The target is an ankyrin repeat domain-containing protein from the Bacteroidota/Chlorobiota group.

Target sequence: MKKIIFTLLILISGFLKAQNTAVFEAARTNDLKTIENFIKEGNDINLLNSSGYSLLILSVYNNNYEVASYLISQKANLDIQDSSGNSALMGACFKGYSSLVELLLIHKASPDLVNYNKANALFFAATFGQVKCVEILLKYKINTHQKDIFGKTALDYALNQENDSIVSLLK

Starting nanobody, numbered sequentially along the chain: QVQLQESGGGLVQAGGSLRLSCAASGNISSNYDMGWYRQAPGKEREFVAGIFDGETEYADSVKGRFTISRDNAKNTVYLQMNSLKPEDTAVYYCAAFNLKLVMAYWGQGTQVTVSS

This is the structural model for those sequences.
Amino acid sequence: MKKIIFTLLILISGFLKAQNTAVFEAARTNDLKTIENFIKEGNDINLLNSSGYSLLILSVYNNNYEVASYLISQKANLDIQDSSGNSALMGACFKGYSSLVELLLIHKASPDLVNYNKANALFFAATFGQVKCVEILLKYKINTHQKDIFGKTALDYALNQENDSIVSLLK
Amino acid sequence: QVQLQESGGGLVQAGGSLRLSCAASGNISSNYDMGWYRQAPGKEREFVAGIFDGETEYADSVKGRFTISRDNAKNTVYLQMNSLKPEDTAVYYCAAFNLKLVMAYWGQGTQVTVSS
Repeated sequence: MKKIIFTLLILISGFLKAQNTAVFEAARTNDLKTIENFIKEGNDINLLNSSGYSLLILSVYNNNYEVASYLISQKANLDIQDSSGNSALMGACFKGYSSLVELLLIHKASPDLVNYNKANALFFAATFGQVKCVEILLKYKINTHQKDIFGKTALDYALNQENDSIVSLLK
Repeated sequence: QVQLQESGGGLVQAGGSLRLSCAASGNISSNYDMGWYRQAPGKEREFVAGIFDGETEYADSVKGRFTISRDNAKNTVYLQMNSLKPEDTAVYYCAAFNLKLVMAYWGQGTQVTVSS
């Protein structure tokens, strides 16, 4: 009897791990049906993979607007931070996914969240030259005076990179 | 200081292929992610492809046509570009970045021109 119960627990653990791998891949590949089924089965919407990525983070990092919008409608935590302290908002800014930046901010993702080096989303938009994301972040009153661990602001990095459009926006 | 040198750009007809290379030199650590951005005249620099924690990511406009790969022993990243379209015409920039520190190093860029 104990061997049978132990064997069943091993099989159940393997099945749950396979399901979790599939749902993270669904978030990465915009497979809305798999995401919907996972959530409707009562699973944790804020489940993290081994890198600290949520389903929302993966969907946003891959520009998967439909999955991201669904997860937001189902009350996913918008402010989960990965192993570097990076949020979905920061990743959207890094890659220039301005529609997702606005979607997250409309639904109250925190603009003032900082990663583990005290950089907020504005640092990501400015450093990677994402002018539209900077404009949206300013509309939502991001802290433009935030200093990272080196005492630098997003404007300092835009000046160093000689990005005139972003410098103009942040002056 | 990290220095990045792109190569492999050029003129190609629509439907053709190119392979871009980017060699990194200097004090690059294994902690830097690498990827490609591109910038067409009058447009923002846009993300093309990257390798983050060993996972590949692609812009929607290039999925299924472009493949990014990395040779860590050579500190080199490659972009295989198949089924090229005139809309792929841009300067392609290699980037090395640290998303914890929000730092980016950029190459000089290599021109890709796709004629119809």

All structures and outcomes here come from computation, and none has been measured in the laboratory.

## Ala104→Ile

The first mutant, Ala104→Ile in the binder's CDR3 loop, is predicted to bind far worse than the starting design. The alanine methyl group rests against target Phe128, whereas with isoleucine the complex cannot be modelled reliably. The longer, branched side chain may simply be too large for the space. The starting design remains the current lead.

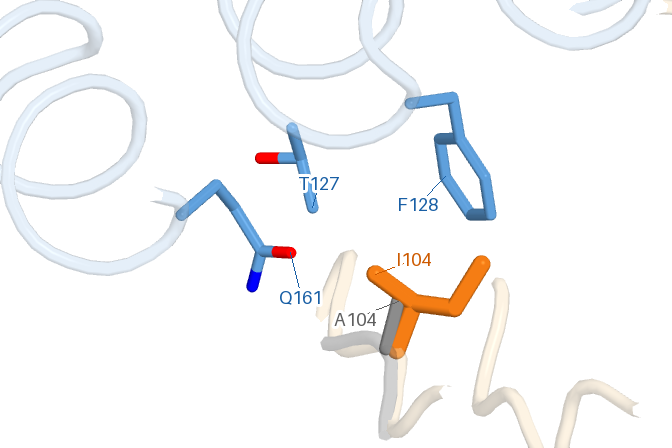
Ala104→Ile, with the old side chain in gray, the new one in orange, and target Thr127, Phe128 and Gln161 in blue. Dashes in these pictures mark polar contacts in a single prediction; some don't hold up in repeat predictions, and the text doesn't count them.

## Phe97→His

Phe97→His, also in CDR3, makes predicted binding far worse. Phenylalanine lies against the rings of target Phe94 and Phe128, but the mutant yields no dependable bound structure. Histidine keeps a ring while adding polar nitrogens, which probably suit these nonpolar neighbors poorly.

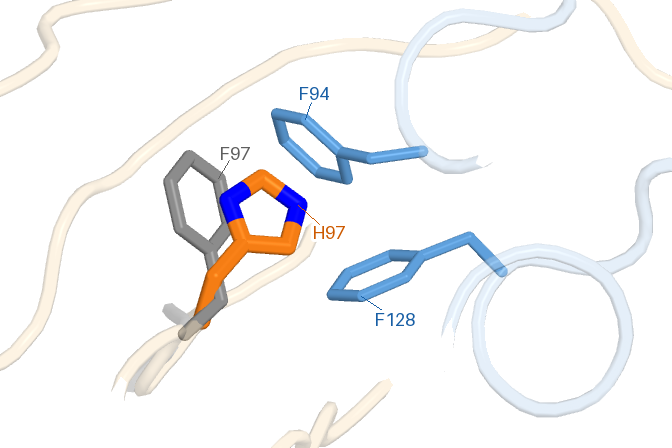
Phe97→His beside target Phe94 and Phe128.

## Asp53→Tyr

With Asp53→Tyr in CDR2, the nanobody is predicted to bind much worse. The aspartate has no stable partner in the current lead, and the new ring does find one, the target's own Tyr53. Elsewhere, however, binder Tyr37 parts from target Phe128, and binder Arg45 loses its backbone hydrogen bond to target Gln130. Accommodating the ring may shift the binder enough to cost it these framework contacts.

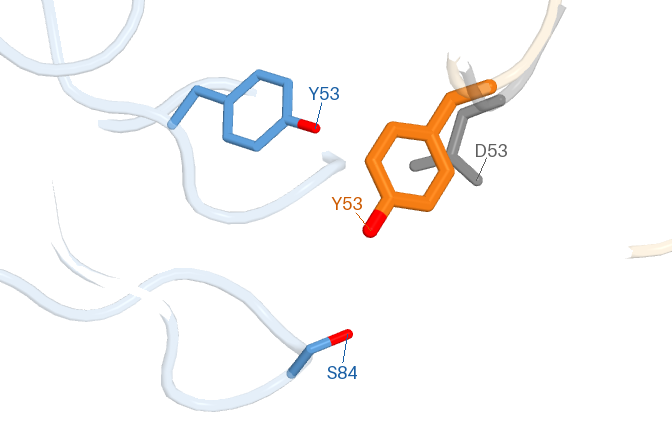
The binder's Asp53→Tyr edit with target Tyr53 and Ser84.

## Leu99→Arg

Far worse binding is predicted for Leu99→Arg in CDR3. Leucine sits against target Phe94 and Phe128 while its backbone hydrogen-bonds to target Asn86. Arginine keeps the Phe94 contact and forms a hydrogen bond to target Tyr53, but gives up Phe128 and Asn86. A new polar bond appears to be poor compensation for a well-fitted hydrophobic group and an anchored backbone.

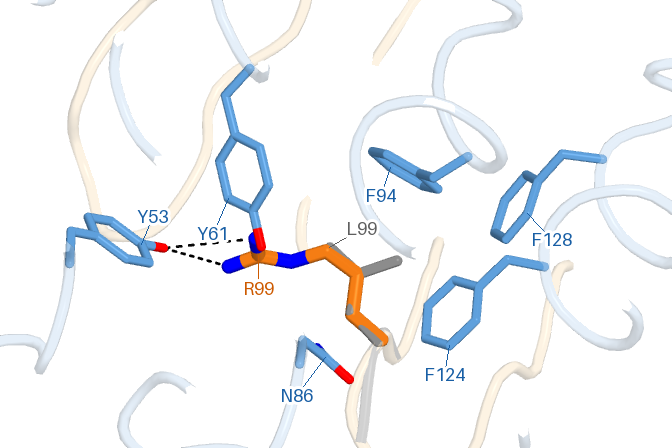
Leu99→Arg among target Tyr53, Asn86, Phe94 and Phe128.

## Met103→Tyr

The CDR3 edit Met103→Tyr leaves predicted binding about the same. Methionine contacts target Phe150, and tyrosine leans on target Tyr157 instead. Exchanging one aromatic partner for another seems an even trade, and the current lead keeps methionine.

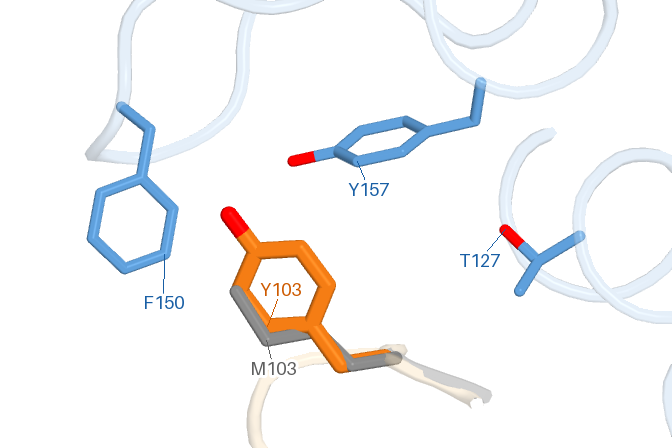
Met103→Tyr near target Thr127, Phe150 and Tyr157.

## Leu99→Ala

The Leu99→Ala mutant is predicted to bind far worse. No trustworthy arrangement of the complex emerges, so its contacts are unknown. Alanine retains the backbone that could bond to target Asn86 but lacks leucine's reach toward target Phe94 and Phe128, which suggests that the side chain itself matters.

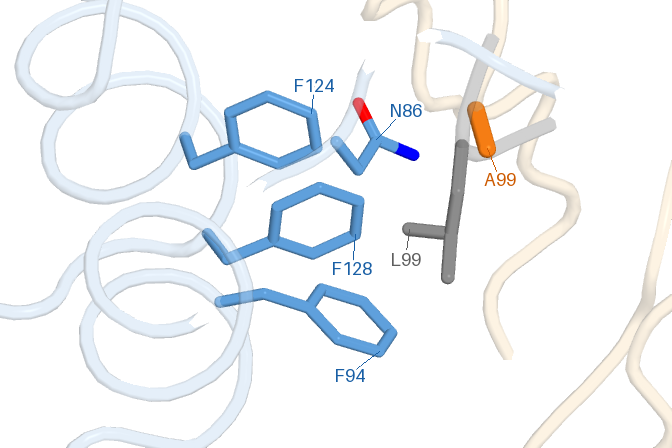
Leu99→Ala with target Asn86, Phe94, Phe124 and Phe128.

## Ala104→Val

With Ala104→Val, the nanobody is predicted to bind better. Valine preserves alanine's contact with target Phe128 and extends to target Thr127. Since isoleucine, only one carbon larger, fares so badly, the likely explanation is a small space that valine fills and isoleucine overfills. This mutant becomes the current lead.

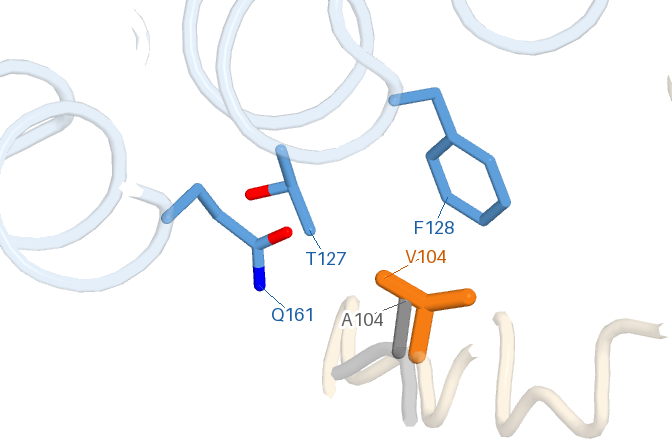
Ala104→Val beside target Thr127, Phe128 and Gln161.

## Leu99→Phe

Leu99→Phe is predicted to bind far worse than the new lead. There, leucine touches target Phe124 as well as Phe94 and Phe128, and keeps its backbone bond to target Asn86. With phenylalanine, the binder's placement becomes uncertain. Aromatic surroundings need not welcome another ring, and this large, flat group probably cannot occupy the space that leucine does.

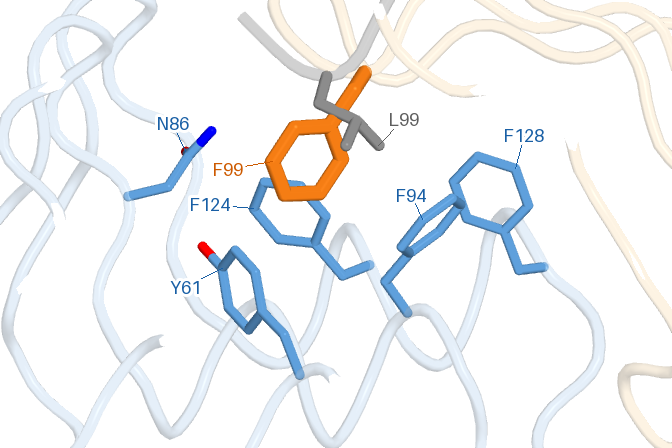
Leu99→Phe among target Tyr61, Asn86, Phe94, Phe124 and Phe128.

## Thr56→Pro and Lys100→Arg

Together, Thr56→Pro in CDR2 and Lys100→Arg in CDR3 give better predicted binding. Neither threonine nor proline at position 56 holds a lasting contact with the target. Arginine does what lysine did, lying against target Ser84 with its backbone hydrogen-bonded to target Asn115 and Asn117. Farther away, binder Asp60 regains the hydrogen bond to target Asn63 seen in the starting design.

Proline might stiffen its loop, but the local contacts do not explain the gain, and neither edit can be credited alone. Both pass into the current lead.

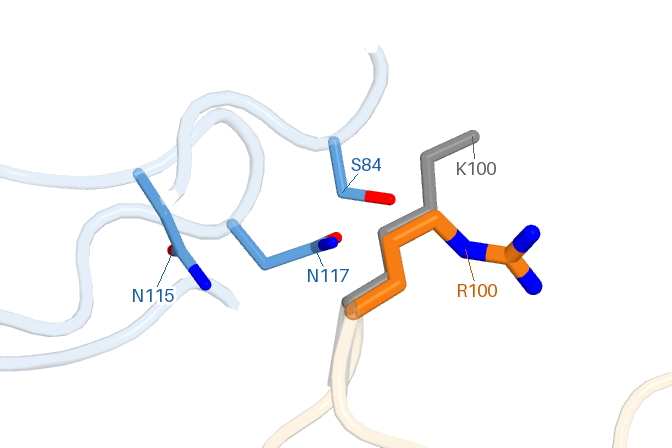
Lys100→Arg with target Ser84, Asn115 and Asn117.

## Phe97→Asn

Predicted binding is far worse after Phe97→Asn. In the current lead the phenylalanine contacts target Phe128. Asparagine touches target Phe94 as well, and binder Asp53 gains a hydrogen bond to target Ser51.

The framework, however, loses ground. Binder Tyr37 no longer meets target Phe128 or bonds to the backbone of Phe94, and binder Glu44 loses its hydrogen bond to the backbone of target Val131. As with histidine, a polar group seems to unsettle this hydrophobic patch.

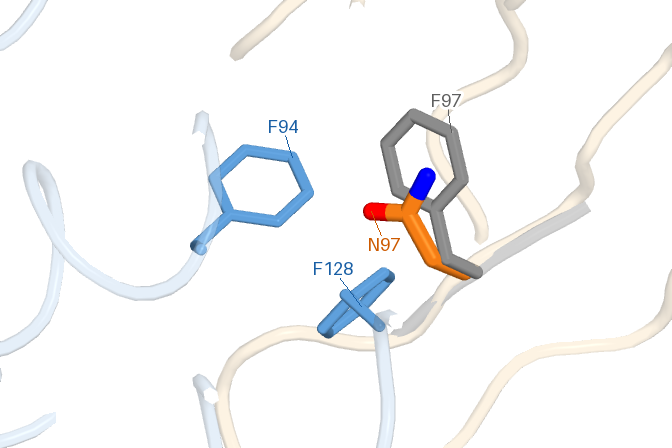
Phe97→Asn next to target Phe94 and Phe128.

## Ser29→Phe and Met103→Arg

A mutant combining Ser29→Phe in CDR1 with Met103→Arg is predicted to bind about as well as the current lead. Position 29 has no consistent target contact with either residue. At 103, methionine's packing against target Phe150 gives way to glancing contacts with target Thr127, Phe128, Phe150 and Tyr157, while the bond from binder Asp53 to target Ser51 appears again. The edits may each be neutral or may offset one another, and neither is kept.

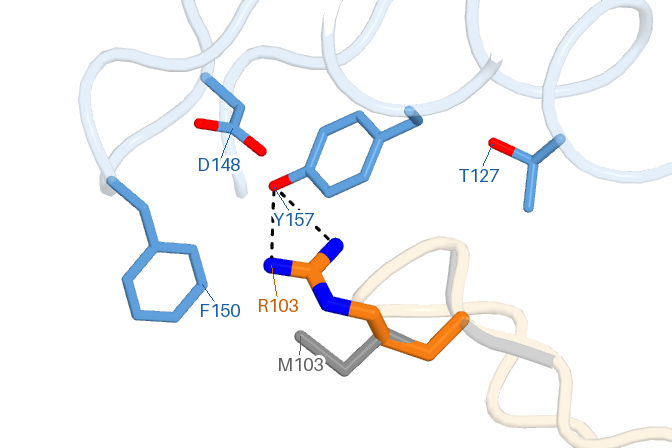
Met103→Arg near target Thr127, Asp148, Phe150 and Tyr157.

## Leu99→Ile

The nanobody carrying Leu99→Ile is predicted to bind much worse. Isoleucine retains the backbone bond to target Asn86 and the contact with target Phe94, but loses target Phe128. Binder Tyr37 also separates from Phe128, and binder Met103 from target Phe150. Leucine and isoleucine are isomers, so the difference points to shape: a branch next to the backbone apparently fits less well than one farther out.

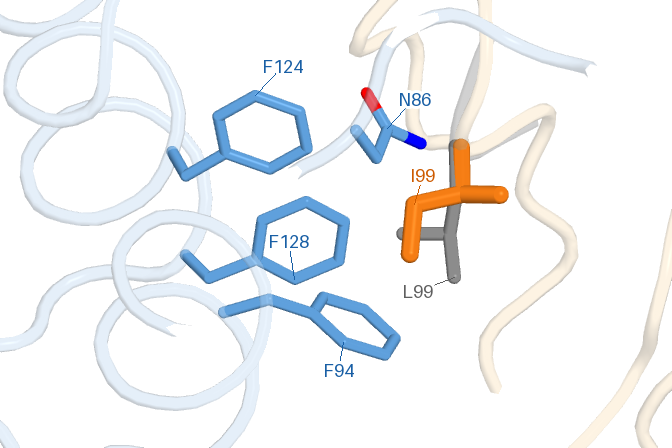
Leu99→Ile with target Asn86, Phe94, Phe124 and Phe128.

## Phe97→Ile

Better binding is predicted for Phe97→Ile. Like phenylalanine, isoleucine rests on target Phe128, and the changes lie elsewhere. Binder Asp53 gains the hydrogen bond to target Ser51, and the backbone bond to target Asn117 passes from binder Arg100 to Leu101. Binder Leu99 loses contact with target Phe128, as does binder Val102 with target Thr127.

A smaller side chain that stays nonpolar may let the loop settle more comfortably. The Ser51 bond is an unlikely explanation by itself, since it also forms in mutants that do not improve. Ile97 joins the current lead.

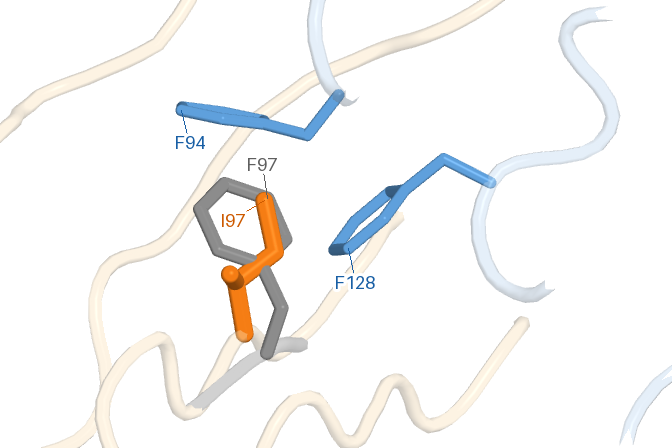
Phe97→Ile beside target Phe94 and Phe128.

## Leu101→Arg

Leu101→Arg in CDR3 makes little difference to predicted binding. Leucine lies against target Phe150 and bonds through its backbone to target Asn117, whereas arginine only grazes them. Binder Arg100 recovers its own backbone bond to Asn117, which may offset the loss. The current lead retains leucine.

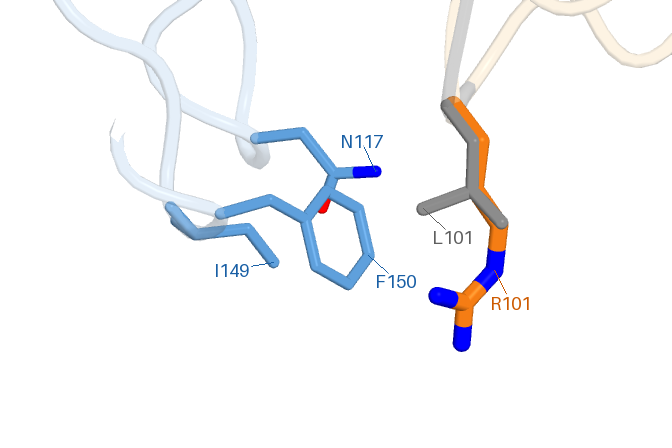
Leu101→Arg near target Asn117, Ile149 and Phe150.

## Met103→Ser

The Met103→Ser mutant is predicted to bind about the same as the current lead. Methionine by now only brushes target Thr127 and Phe128, and serine does likewise. Together with the tyrosine and arginine results, this suggests that the side chain contributes little. The edit is not carried forward.

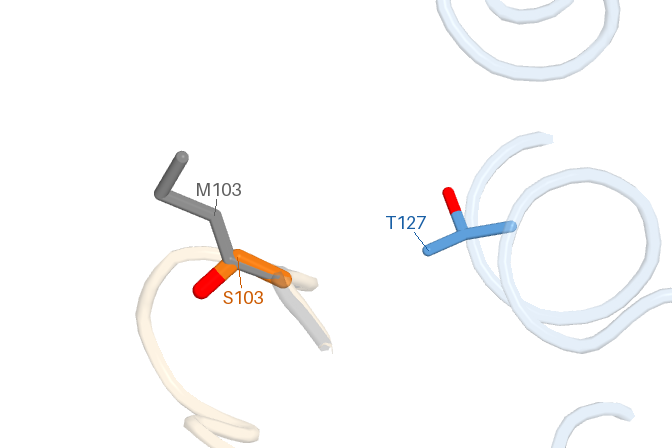
Met103→Ser with target Thr127.

## What the predictions favor

The best design carries Thr56→Pro, Phe97→Ile, Lys100→Arg and Ala104→Val. It is predicted to bind far better than the starting nanobody, and its interface is modelled with confidence.

Final sequence: QVQLQESGGGLVQAGGSLRLSCAASGNISSNYDMGWYRQAPGKEREFVAGIFDGEPEYADSVKGRFTISRDNAKNTVYLQMNSLKPEDTAVYYCAAINLRLVMVYWGQGTQVTVSS

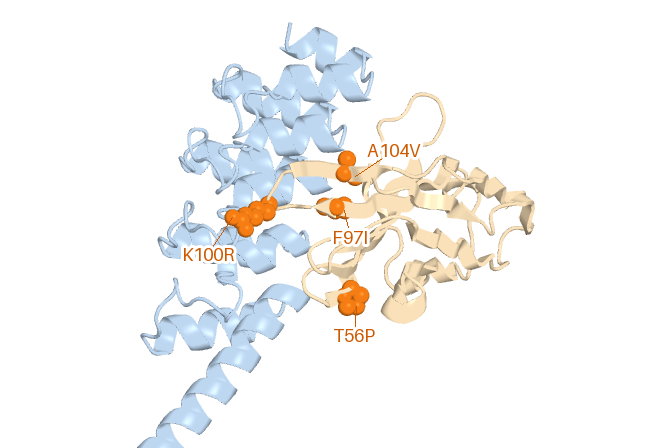
The final complex, with the target in pale blue, the binder in pale orange and the side chains that differ from the start as orange spheres.

The predictions favor closely fitted aliphatic side chains against the target's aromatic patch of Phe94, Phe124 and Phe128. In the binder, that means isoleucine at 97, leucine at 99 and valine at 104, supported by Val102 on target Phe123 and Phe124 and by framework Tyr37 and Trp106 on target Phe128.

Polar contacts surround this core. The backbone of binder residues 99 to 101 bonds to target Asn86, Asn115 and Asn117, and binder Glu57 forms salt bridges with target Arg28 and Lys95. Framework Tyr37, Glu44, Arg45 and Asp60 add further hydrogen bonds. Binder Pro56 and Arg100 are favored as a pair, while positions 101 and 103 tolerate the replacements tried.

In the binder, the predictions argue against polar residues at 97, a side chain as large as isoleucine at 104, tyrosine at 53, and every tested replacement of Leu99. A new contact appears to be worth little here if it comes at the expense of the hydrophobic core or the framework contacts beside it.